# Recognising a Basic Ribosomal Protein: An Antibody Fv Against bS16

The target is the small ribosomal subunit protein bS16 from Spirochaetota.

Target sequence: MVKIRLKRFGTKKRPYYRIVVAESRNPRDGRVLDEVGLYHPIEKDPEKQIVVKEEQVREWLKRGAQPSETVKRLLNKKNITVK

Starting antibody Fv, VH and VL, each numbered sequentially from its first residue: VH: QVQLQESGPGLVAPSQSLSITCTVSGFSLDEYMLNWVRQPPGKGLEWLGMIDLEDIATYNSALKSRLSISKDNSKSQVFLKMNSLHTDDTARYYCARLDDNISFYWGQGTTLTVSS VL: DIVLTQSPASLSASVGETVTITCRASGNIYNMLAWYQQKQGKSPQLLVYYASNLADGVPSRFSGSGSGTQYSLKINSLQPEDFGSYYCQHGLELPFTFGGGTKLEIK

The predicted pose of the binder on its target:
Amino acid sequence: MVKIRLKRFGTKKRPYYRIVVAESRNPRDGRVLDEVGLYHPIEKDPEKQIVVKEEQVREWLKRGAQPSETVKRLLNKKNITVK
Amino acid sequence: QVQLQESGPGLVAPSQSLSITCTVSGFSLDEYMLNWVRQPPGKGLEWLGMIDLEDIATYNSALKSRLSISKDNSKSQVFLKMNSLHTDDTARYYCARLDDNISFYWGQGTTLTVSS
Amino acid sequence: DIVLTQSPASLSASVGETVTITCRASGNIYNMLAWYQQKQGKSPQLLVYYASNLADGVPSRFSGSGSGTQYSLKINSLQPEDFGSYYCQHGLELPFTFGGGTKLEIK
């Protein structure tokens, strides 16, 4: 199963994430298939806080990739409706 | 004070292997990802690869078959290995910390000359 | 891979002039662009991140701008210490890539 999830780049003091597409079959951090965005939760500017490569994300969703609950909320904030 | 110090062999013959060590201080390899970038004399910058917080490396696809990046968090060291050296691999090699703003904080660099 | 095309490759300017260096990306990089200055024999130093944010300690005569695929670095009132090479770098996705560089020479 292919998932769209956050991959941590920062620490608990400096949270920062990449939004990645990966295989979820292995509980370890699986092989990253694509990088589709960024999430910087403490960033105050909304345009810098969430960056999503919209066309790539829509293509992965069309192929059946499953976003995590957090990614789903981020996508909805960027007006990418997840069914 | 944040510092990154590269050390390597300086001069290596063609077909041999390169091993460069980046020793860091002022921050933890548990907190920051490290990149390798090289610069041939008088030329631009070329990204070689990155090692993430979970020890997974990603490489420049053109060089992937010859590169290996690893680290030892307890020693505050990141390692670059490159096999089958060519004279074209002559360059200054940098390690660089990936900062939260997705930019690099650079080491001093070390020069590698590949010559027979 | 995202290709960054810098222009000009080199330029000469006098102290006090204003110069602009451009960086064009082969696809939208969503302002994930940094600018570096590299003086002869030294490591690159960050000038601008996220397209327009000045790094700490960088003089206000430097400014970054742009969006989408087109980005610029502007240096107002050029000073003697500004000569050197300038590089753009994107941080949107792996692999990170750099522009080809711009060598700025002071007349």

Nothing here was tested at the bench; the structures and every effect on binding are computed by a model.

## Step 1: VL Asn53Ser

The mutation Asn53Ser, in CDR-L2 of VL, is predicted to be harmless, neither helping nor hurting to any clear degree. In the starting design, Asn53 hydrogen-bonds to Lys48, a helix residue of the target. Ser53 is smaller but also polar, and in the model it keeps a hydrogen bond to the same lysine. That conserved contact probably accounts for the level result. Asn53 stays, and the starting design remains the parent sequence.

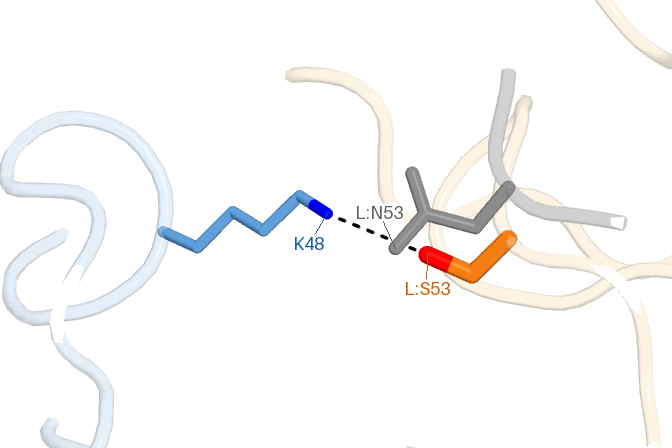
VL Asn53Ser beside target Lys48, with the old side chain in gray, the new one in orange and the target residue in blue. In every panel, a dashed line is a polar contact in that particular model; only those that persist from model to model count as bonds in the text.

## Step 2: VL Glu93Val

With Glu93Val, in CDR-L3 of VL, the modelled interface deteriorates. Glu93 of the parent sequence rests against target Glu35 and forms a salt bridge with target Lys53. For Val93 the model settles on no dependable placement, so its new surroundings can't be read closely. What is certain is that valine has no charge to offer a lysine, and losing that attraction is a likely reason for the drop. The mutation is not carried forward.

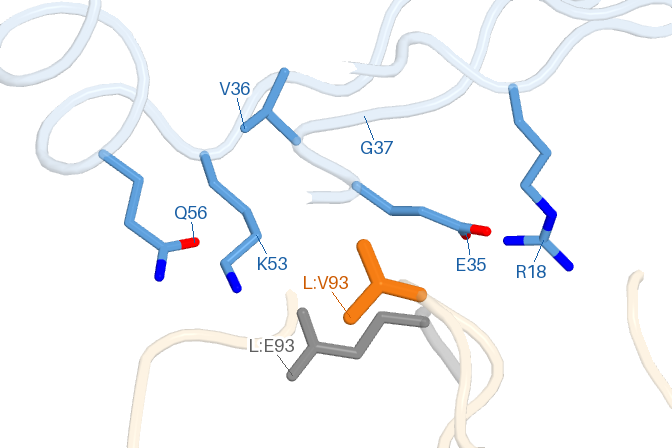
VL Glu93Val, with target residues Arg18, Glu35, Val36, Gly37, Lys53 and Gln56.

## Step 3: VH Asp100Ala

Asp100Ala, in CDR-H3 of VH, comes out behind in the prediction. Asp100 lies against Arg14, in a loop of the target, and pairs with it in a salt bridge. Ala100 still touches Arg14 but can no longer neutralise it, which plausibly explains the loss. Farther away, VL Leu94 also gives up its packing against target Glu35, a change that the mutation's own chemistry does not explain. The parent sequence keeps Asp100.

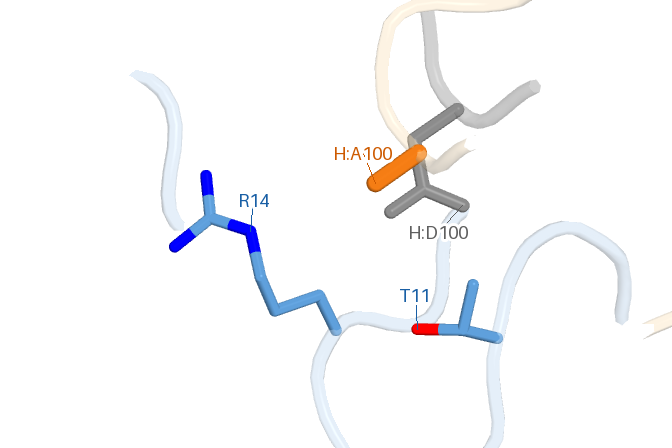
VH Asp100Ala, with target residues Thr11 and Arg14.

## Step 4: VH Asp30Thr

Replacing Asp30 with threonine in CDR-H1 of VH leaves the prediction about where it was. Neither Asp30 nor Thr30 has a lasting contact with the target, which fits a neutral result. Small shifts appear elsewhere: VH Ile102 now reaches target Phe9, while VL Tyr50 loses its packing against target Lys48. The contacts give no reason to link either shift to residue 30. Asp30 is retained.

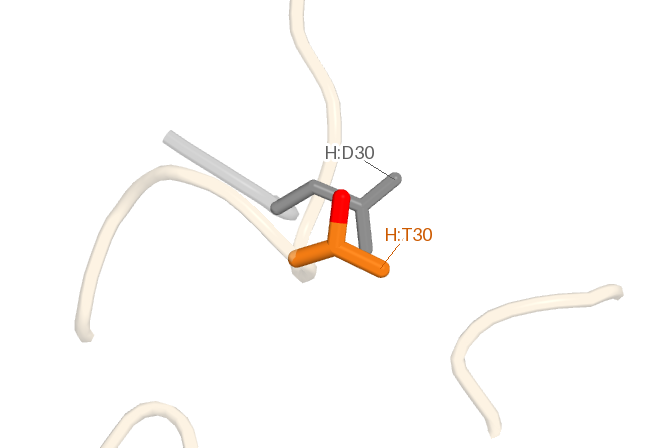
VH Asp30Thr, with no target residue close enough to be drawn.

## Step 5: VH Glu31Arg

One position along in CDR-H1, Glu31Arg is predicted to be harmful. Glu31 rests against Thr11 in a target loop, and Arg31 does the same, so contact with the threonine is not what separates them. The difference is charge: Arg31 brings a positive group close to target Lys13, and repulsion between the two is a reasonable explanation. VL Leu94 loses its packing against target Glu35 here as well. The parent sequence is unchanged.

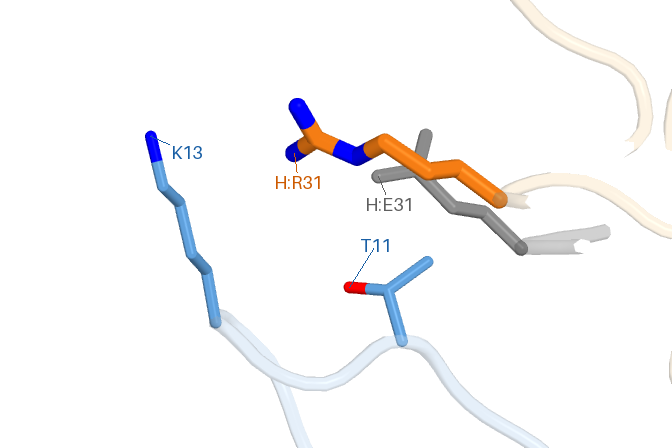
VH Glu31Arg, with target residues Thr11 and Lys13.

## Step 6: VH Asp52Lys

Asp52Lys, in CDR-H2 of VH, falls behind the parent sequence in the prediction. Asp52 forms a salt bridge with Lys7, on a strand of the target. Lys52 cannot, and instead lies against target Phe9. The model rearranges around it: VH Glu31 trades its contact with Thr11 for a salt bridge with Lys13, VH Tyr32 reaches Arg14, and VH Leu53 reaches Thr11. Meanwhile VL Leu94 loses both its backbone hydrogen bond to target Glu35 and its packing there. The new contacts evidently don't compensate, perhaps because a positive charge now sits in a basic neighbourhood. Asp52 stays.

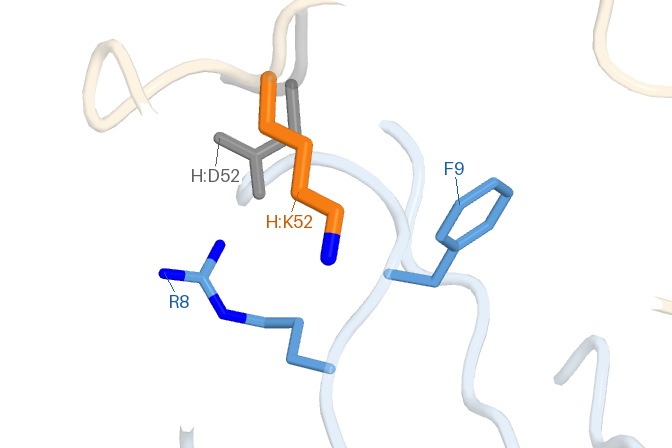
VH Asp52Lys, with target residues Arg8 and Phe9 and the old binder laid onto the new pose.

## Step 7: VH Thr58Glu

Thr58Glu, also in CDR-H2 of VH, is predicted to be helpful. Thr58 has no lasting contact with the target. Glu58 forms a salt bridge with target Lys7, the same strand lysine that Asp52 engages in the starting design. Giving a previously idle position a charge opposite to its neighbour's is the likely source of the gain. This mutation is carried forward, so the parent sequence now contains VH Glu58.

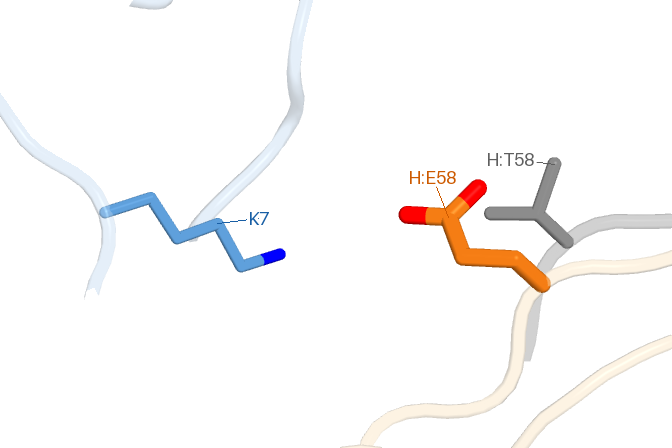
VH Thr58Glu, with target residue Lys7.

## Step 8: VL Glu93His

A second mutation at position 93 of VL, Glu93His, also makes the modelled interface worse. His93 is far from idle: it lies against target Glu35 and Lys53 and hydrogen-bonds to the lysine. What it lacks is the carboxylate that gives Glu93 its salt bridge with Lys53. Taken with the valine result, this suggests that negative charge matters here, and that a polar contact alone is a poor substitute. Glu93 remains in the parent sequence.

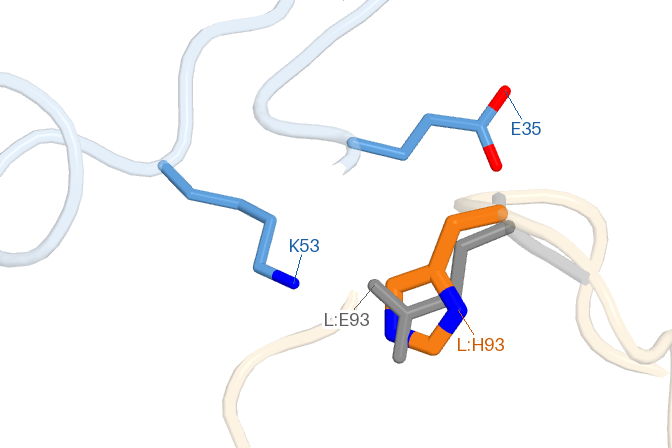
VL Glu93His, with target residues Glu35 and Lys53.

## Step 9: VH Asp99Glu

In CDR-H3 of VH, Asp99Glu makes no clear difference to the prediction. The mutation lengthens the side chain but preserves its charge, and neither version has a lasting contact with the target, so a level result is unsurprising. Nearby, VH Asn101 takes up packing against target Tyr16 as VH Ile102 gives it up, and VL Tyr50 loses its contact with target Lys48. Asp99 is kept.

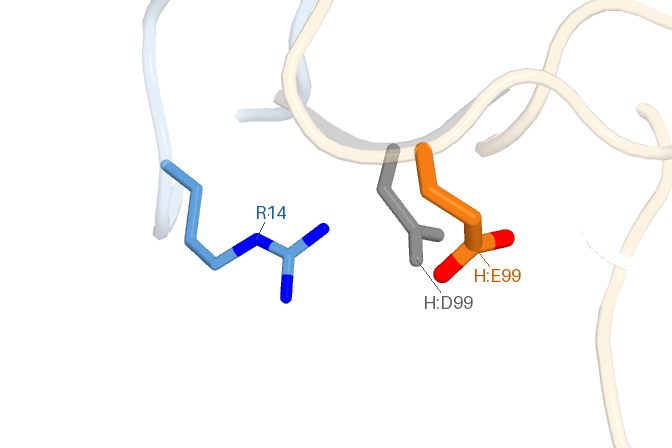
VH Asp99Glu, with target residue Arg14.

## Step 10: VH Ile102Ala

Ile102Ala, near the end of CDR-H3 in VH, is expected to weaken binding. Ile102 packs against the ring of Tyr16, in a loop of the target. Ala102, with much less hydrophobic surface, only grazes that tyrosine. The shrinkage offers a simple reason for the poorer prediction. Ile102 stays in the parent sequence.

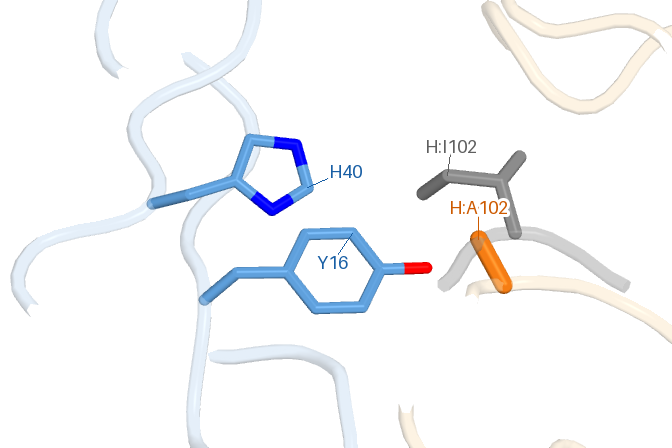
VH Ile102Ala, with target residues Tyr16 and His40.

## Step 11: VH Glu31Phe

Back in CDR-H1 of VH, Glu31Phe ranks behind the parent sequence in the prediction. In the current parent model, Glu31 has only a light contact with target Thr11. Phe31 actually makes a fuller contact, lying against target Lys12, yet the outcome is worse. A likely reason is that an uncharged ring replaces an acid beside a lysine-rich loop. Glu31 is not replaced.

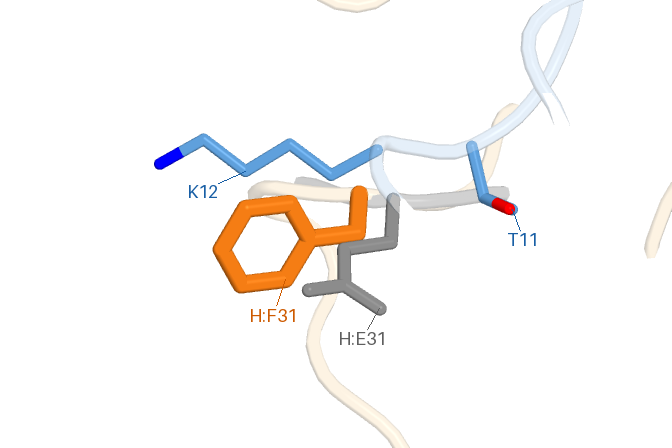
VH Glu31Phe, with target residues Thr11 and Lys12.

## Step 12: VH Glu31Val

At the same position, Glu31Val is likewise predicted to be harmful. Val31 packs more firmly against target Thr11 than Glu31 does, and VL Met32 gains a contact with target Tyr16. On contacts alone, this would look like progress. Arginine, phenylalanine and valine have all now failed to match glutamate here, and what they share is the absence of a negative charge. That is the most economical explanation, though Glu31 shows no salt bridge in the parent model. The parent sequence carries on unaltered.

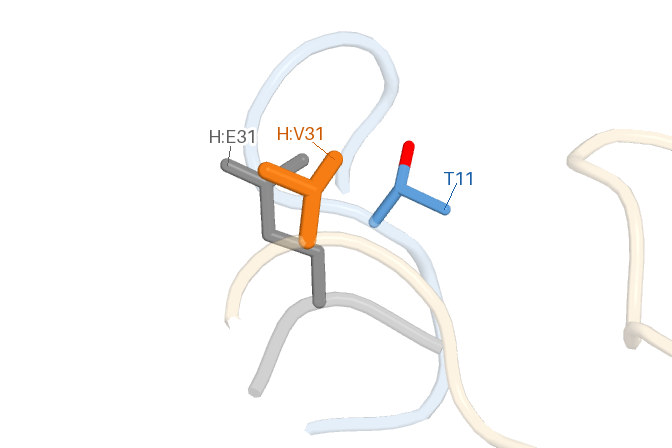
VH Glu31Val, with target residue Thr11.

## Step 13: VH Glu54Ile

Glu54Ile, in CDR-H2 of VH, comes out far behind in the prediction. The listed contacts are modest: Glu54 lies at the edge of target Arg8, and Ile54 at the edge of target Arg28. Exchanging an acid for a greasy side chain among arginines should be unfavourable, but the contacts don't account for so large a drop. Glu54 remains.

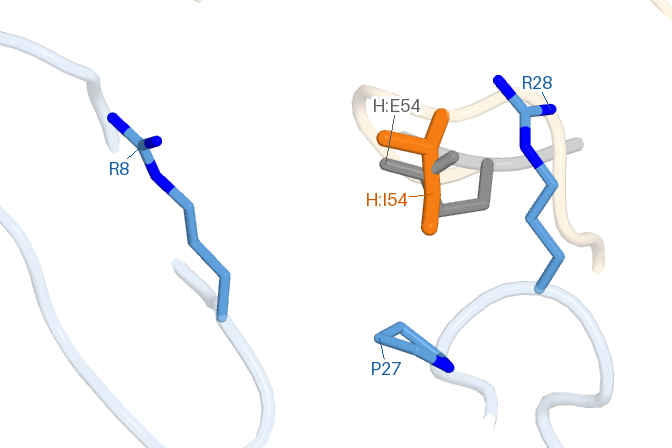
VH Glu54Ile, with target residues Arg8, Pro27 and Arg28.

## Step 14: VH Leu53Asp

With Leu53Asp, the neighbouring position in CDR-H2 of VH, the modelled interface improves. Leu53 makes only slight contact with target Gly10. Asp53 forms a salt bridge with target Arg8, packs against Thr11 and hydrogen-bonds to the backbone of Lys12. Around it, the backbone of VH Glu31 hydrogen-bonds to Thr11, Glu31 also lies against Lys13, and VH Met33 reaches Gly10. An acid probably suits this basic loop better than a hydrophobic leucine does. The mutation is carried forward, and the parent sequence now has both VH Glu58 and VH Asp53.

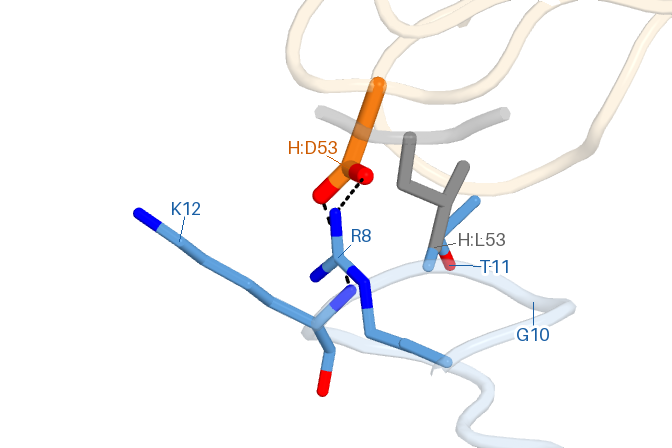
VH Leu53Asp, with target residues Arg8, Gly10, Thr11 and Lys12 and the old binder laid onto the new pose.

## Step 15: VH Tyr32Asn

Tyr32Asn, in CDR-H1 of VH, is predicted to be harmless. That is not what the contacts would suggest. Tyr32 hydrogen-bonds to target Arg14 and packs against it, whereas Asn32 merely skims Thr11, and the backbone hydrogen bond from VH Glu31 to Thr11 disappears too. The contacts leave the level outcome unexplained. Tyr32 is retained.

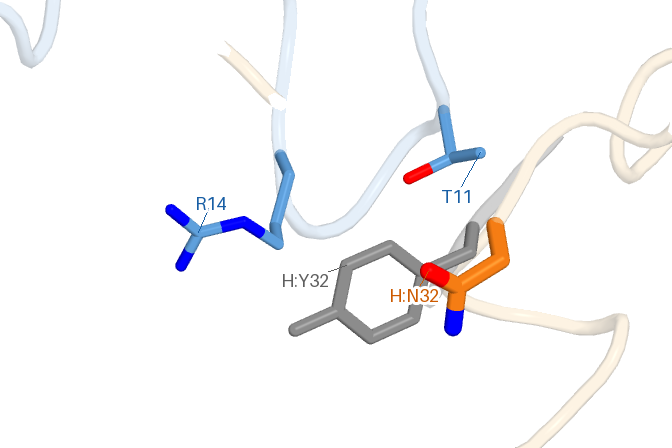
VH Tyr32Asn, with target residues Thr11 and Arg14.

## Step 16: VL Tyr30Lys

Tyr30Lys, in CDR-L1 of VL, is predicted to be strongly harmful. Tyr30 spans two target residues, Val51 on a strand and Lys53 in the loop that follows. Lys30 keeps the valine but loses the lysine. Replacing an aromatic ring with a second positive charge near Lys53 is a plausible cause, although one lost contact seems small beside so large an effect. The parent sequence keeps Tyr30.

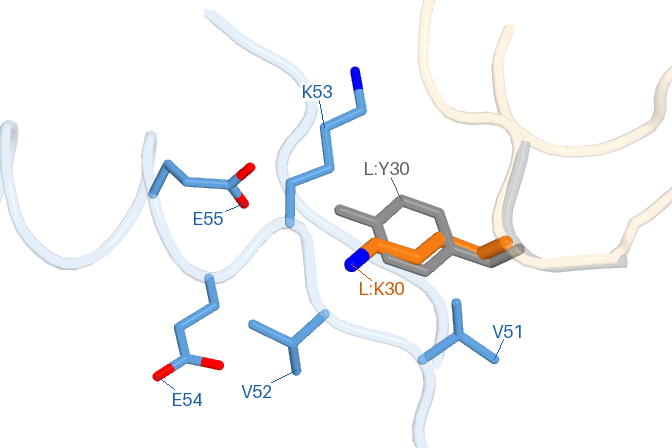
VL Tyr30Lys, with target residues Val51, Val52, Lys53, Glu54 and Glu55.

## The resulting design

The best design overall is the starting Fv with two VH mutations, Thr58Glu and Leu53Asp. It is predicted to be far better than the start, with moderate confidence in its modelled interface.

Final design, VH and VL: VH: QVQLQESGPGLVAPSQSLSITCTVSGFSLDEYMLNWVRQPPGKGLEWLGMIDDEDIAEYNSALKSRLSISKDNSKSQVFLKMNSLHTDDTARYYCARLDDNISFYWGQGTTLTVSS VL: DIVLTQSPASLSASVGETVTITCRASGNIYNMLAWYQQKQGKSPQLLVYYASNLADGVPSRFSGSGSGTQYSLKINSLQPEDFGSYYCQHGLELPFTFGGGTKLEIK

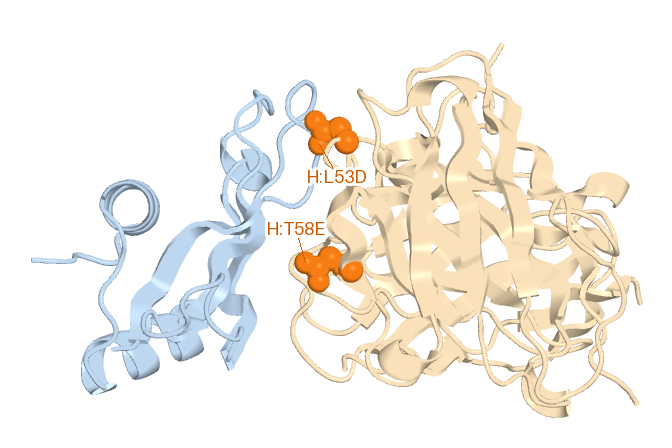
The whole final complex, with the target in pale blue, the binder in pale orange and the side chains that differ from the start as orange spheres.

## What this target wants from a binder

The predictions favor an acidic VH surface against the basic strands and loop of bS16. In the final model, VH Asp52, Asp53 and Glu54 all form salt bridges with target Arg8, Glu54 also pairs with Lys12, Glu58 pairs with Lys7 and Arg18, and Asp100 pairs with Arg14. Acids at 53 and 58 come out ahead of the leucine and threonine they replace. Losing the acid at 31, 52, 54 or 100 is predicted to hurt, though at 52 only lysine was tried, so a neutral residue there remains an open question.

Between these charges, the target's aromatic residues call for hydrophobic partners. VH Met33, Met50 and Leu98 gather around Phe9, and Ile102 meets Phe9 and Tyr16. Trimming Ile102 to alanine is predicted to be costly, which favors keeping bulk there.

On the VL side, position 93 favors glutamate, which pairs with Lys53; neither valine nor histidine matches it. Position 30 favors tyrosine over lysine, the only alternative tried. Some positions look more forgiving: VL 53 accepts serine, and VH 30, 32 and 99 tolerate the single changes tested.

The main thing to avoid, on these predictions, is positive charge facing the target's lysines and arginines. The next is trading an acid for a hydrophobic side chain because it appears to make more contact: at VH 31, phenylalanine and valine both touch the target more fully than glutamate, and both are predicted to be worse.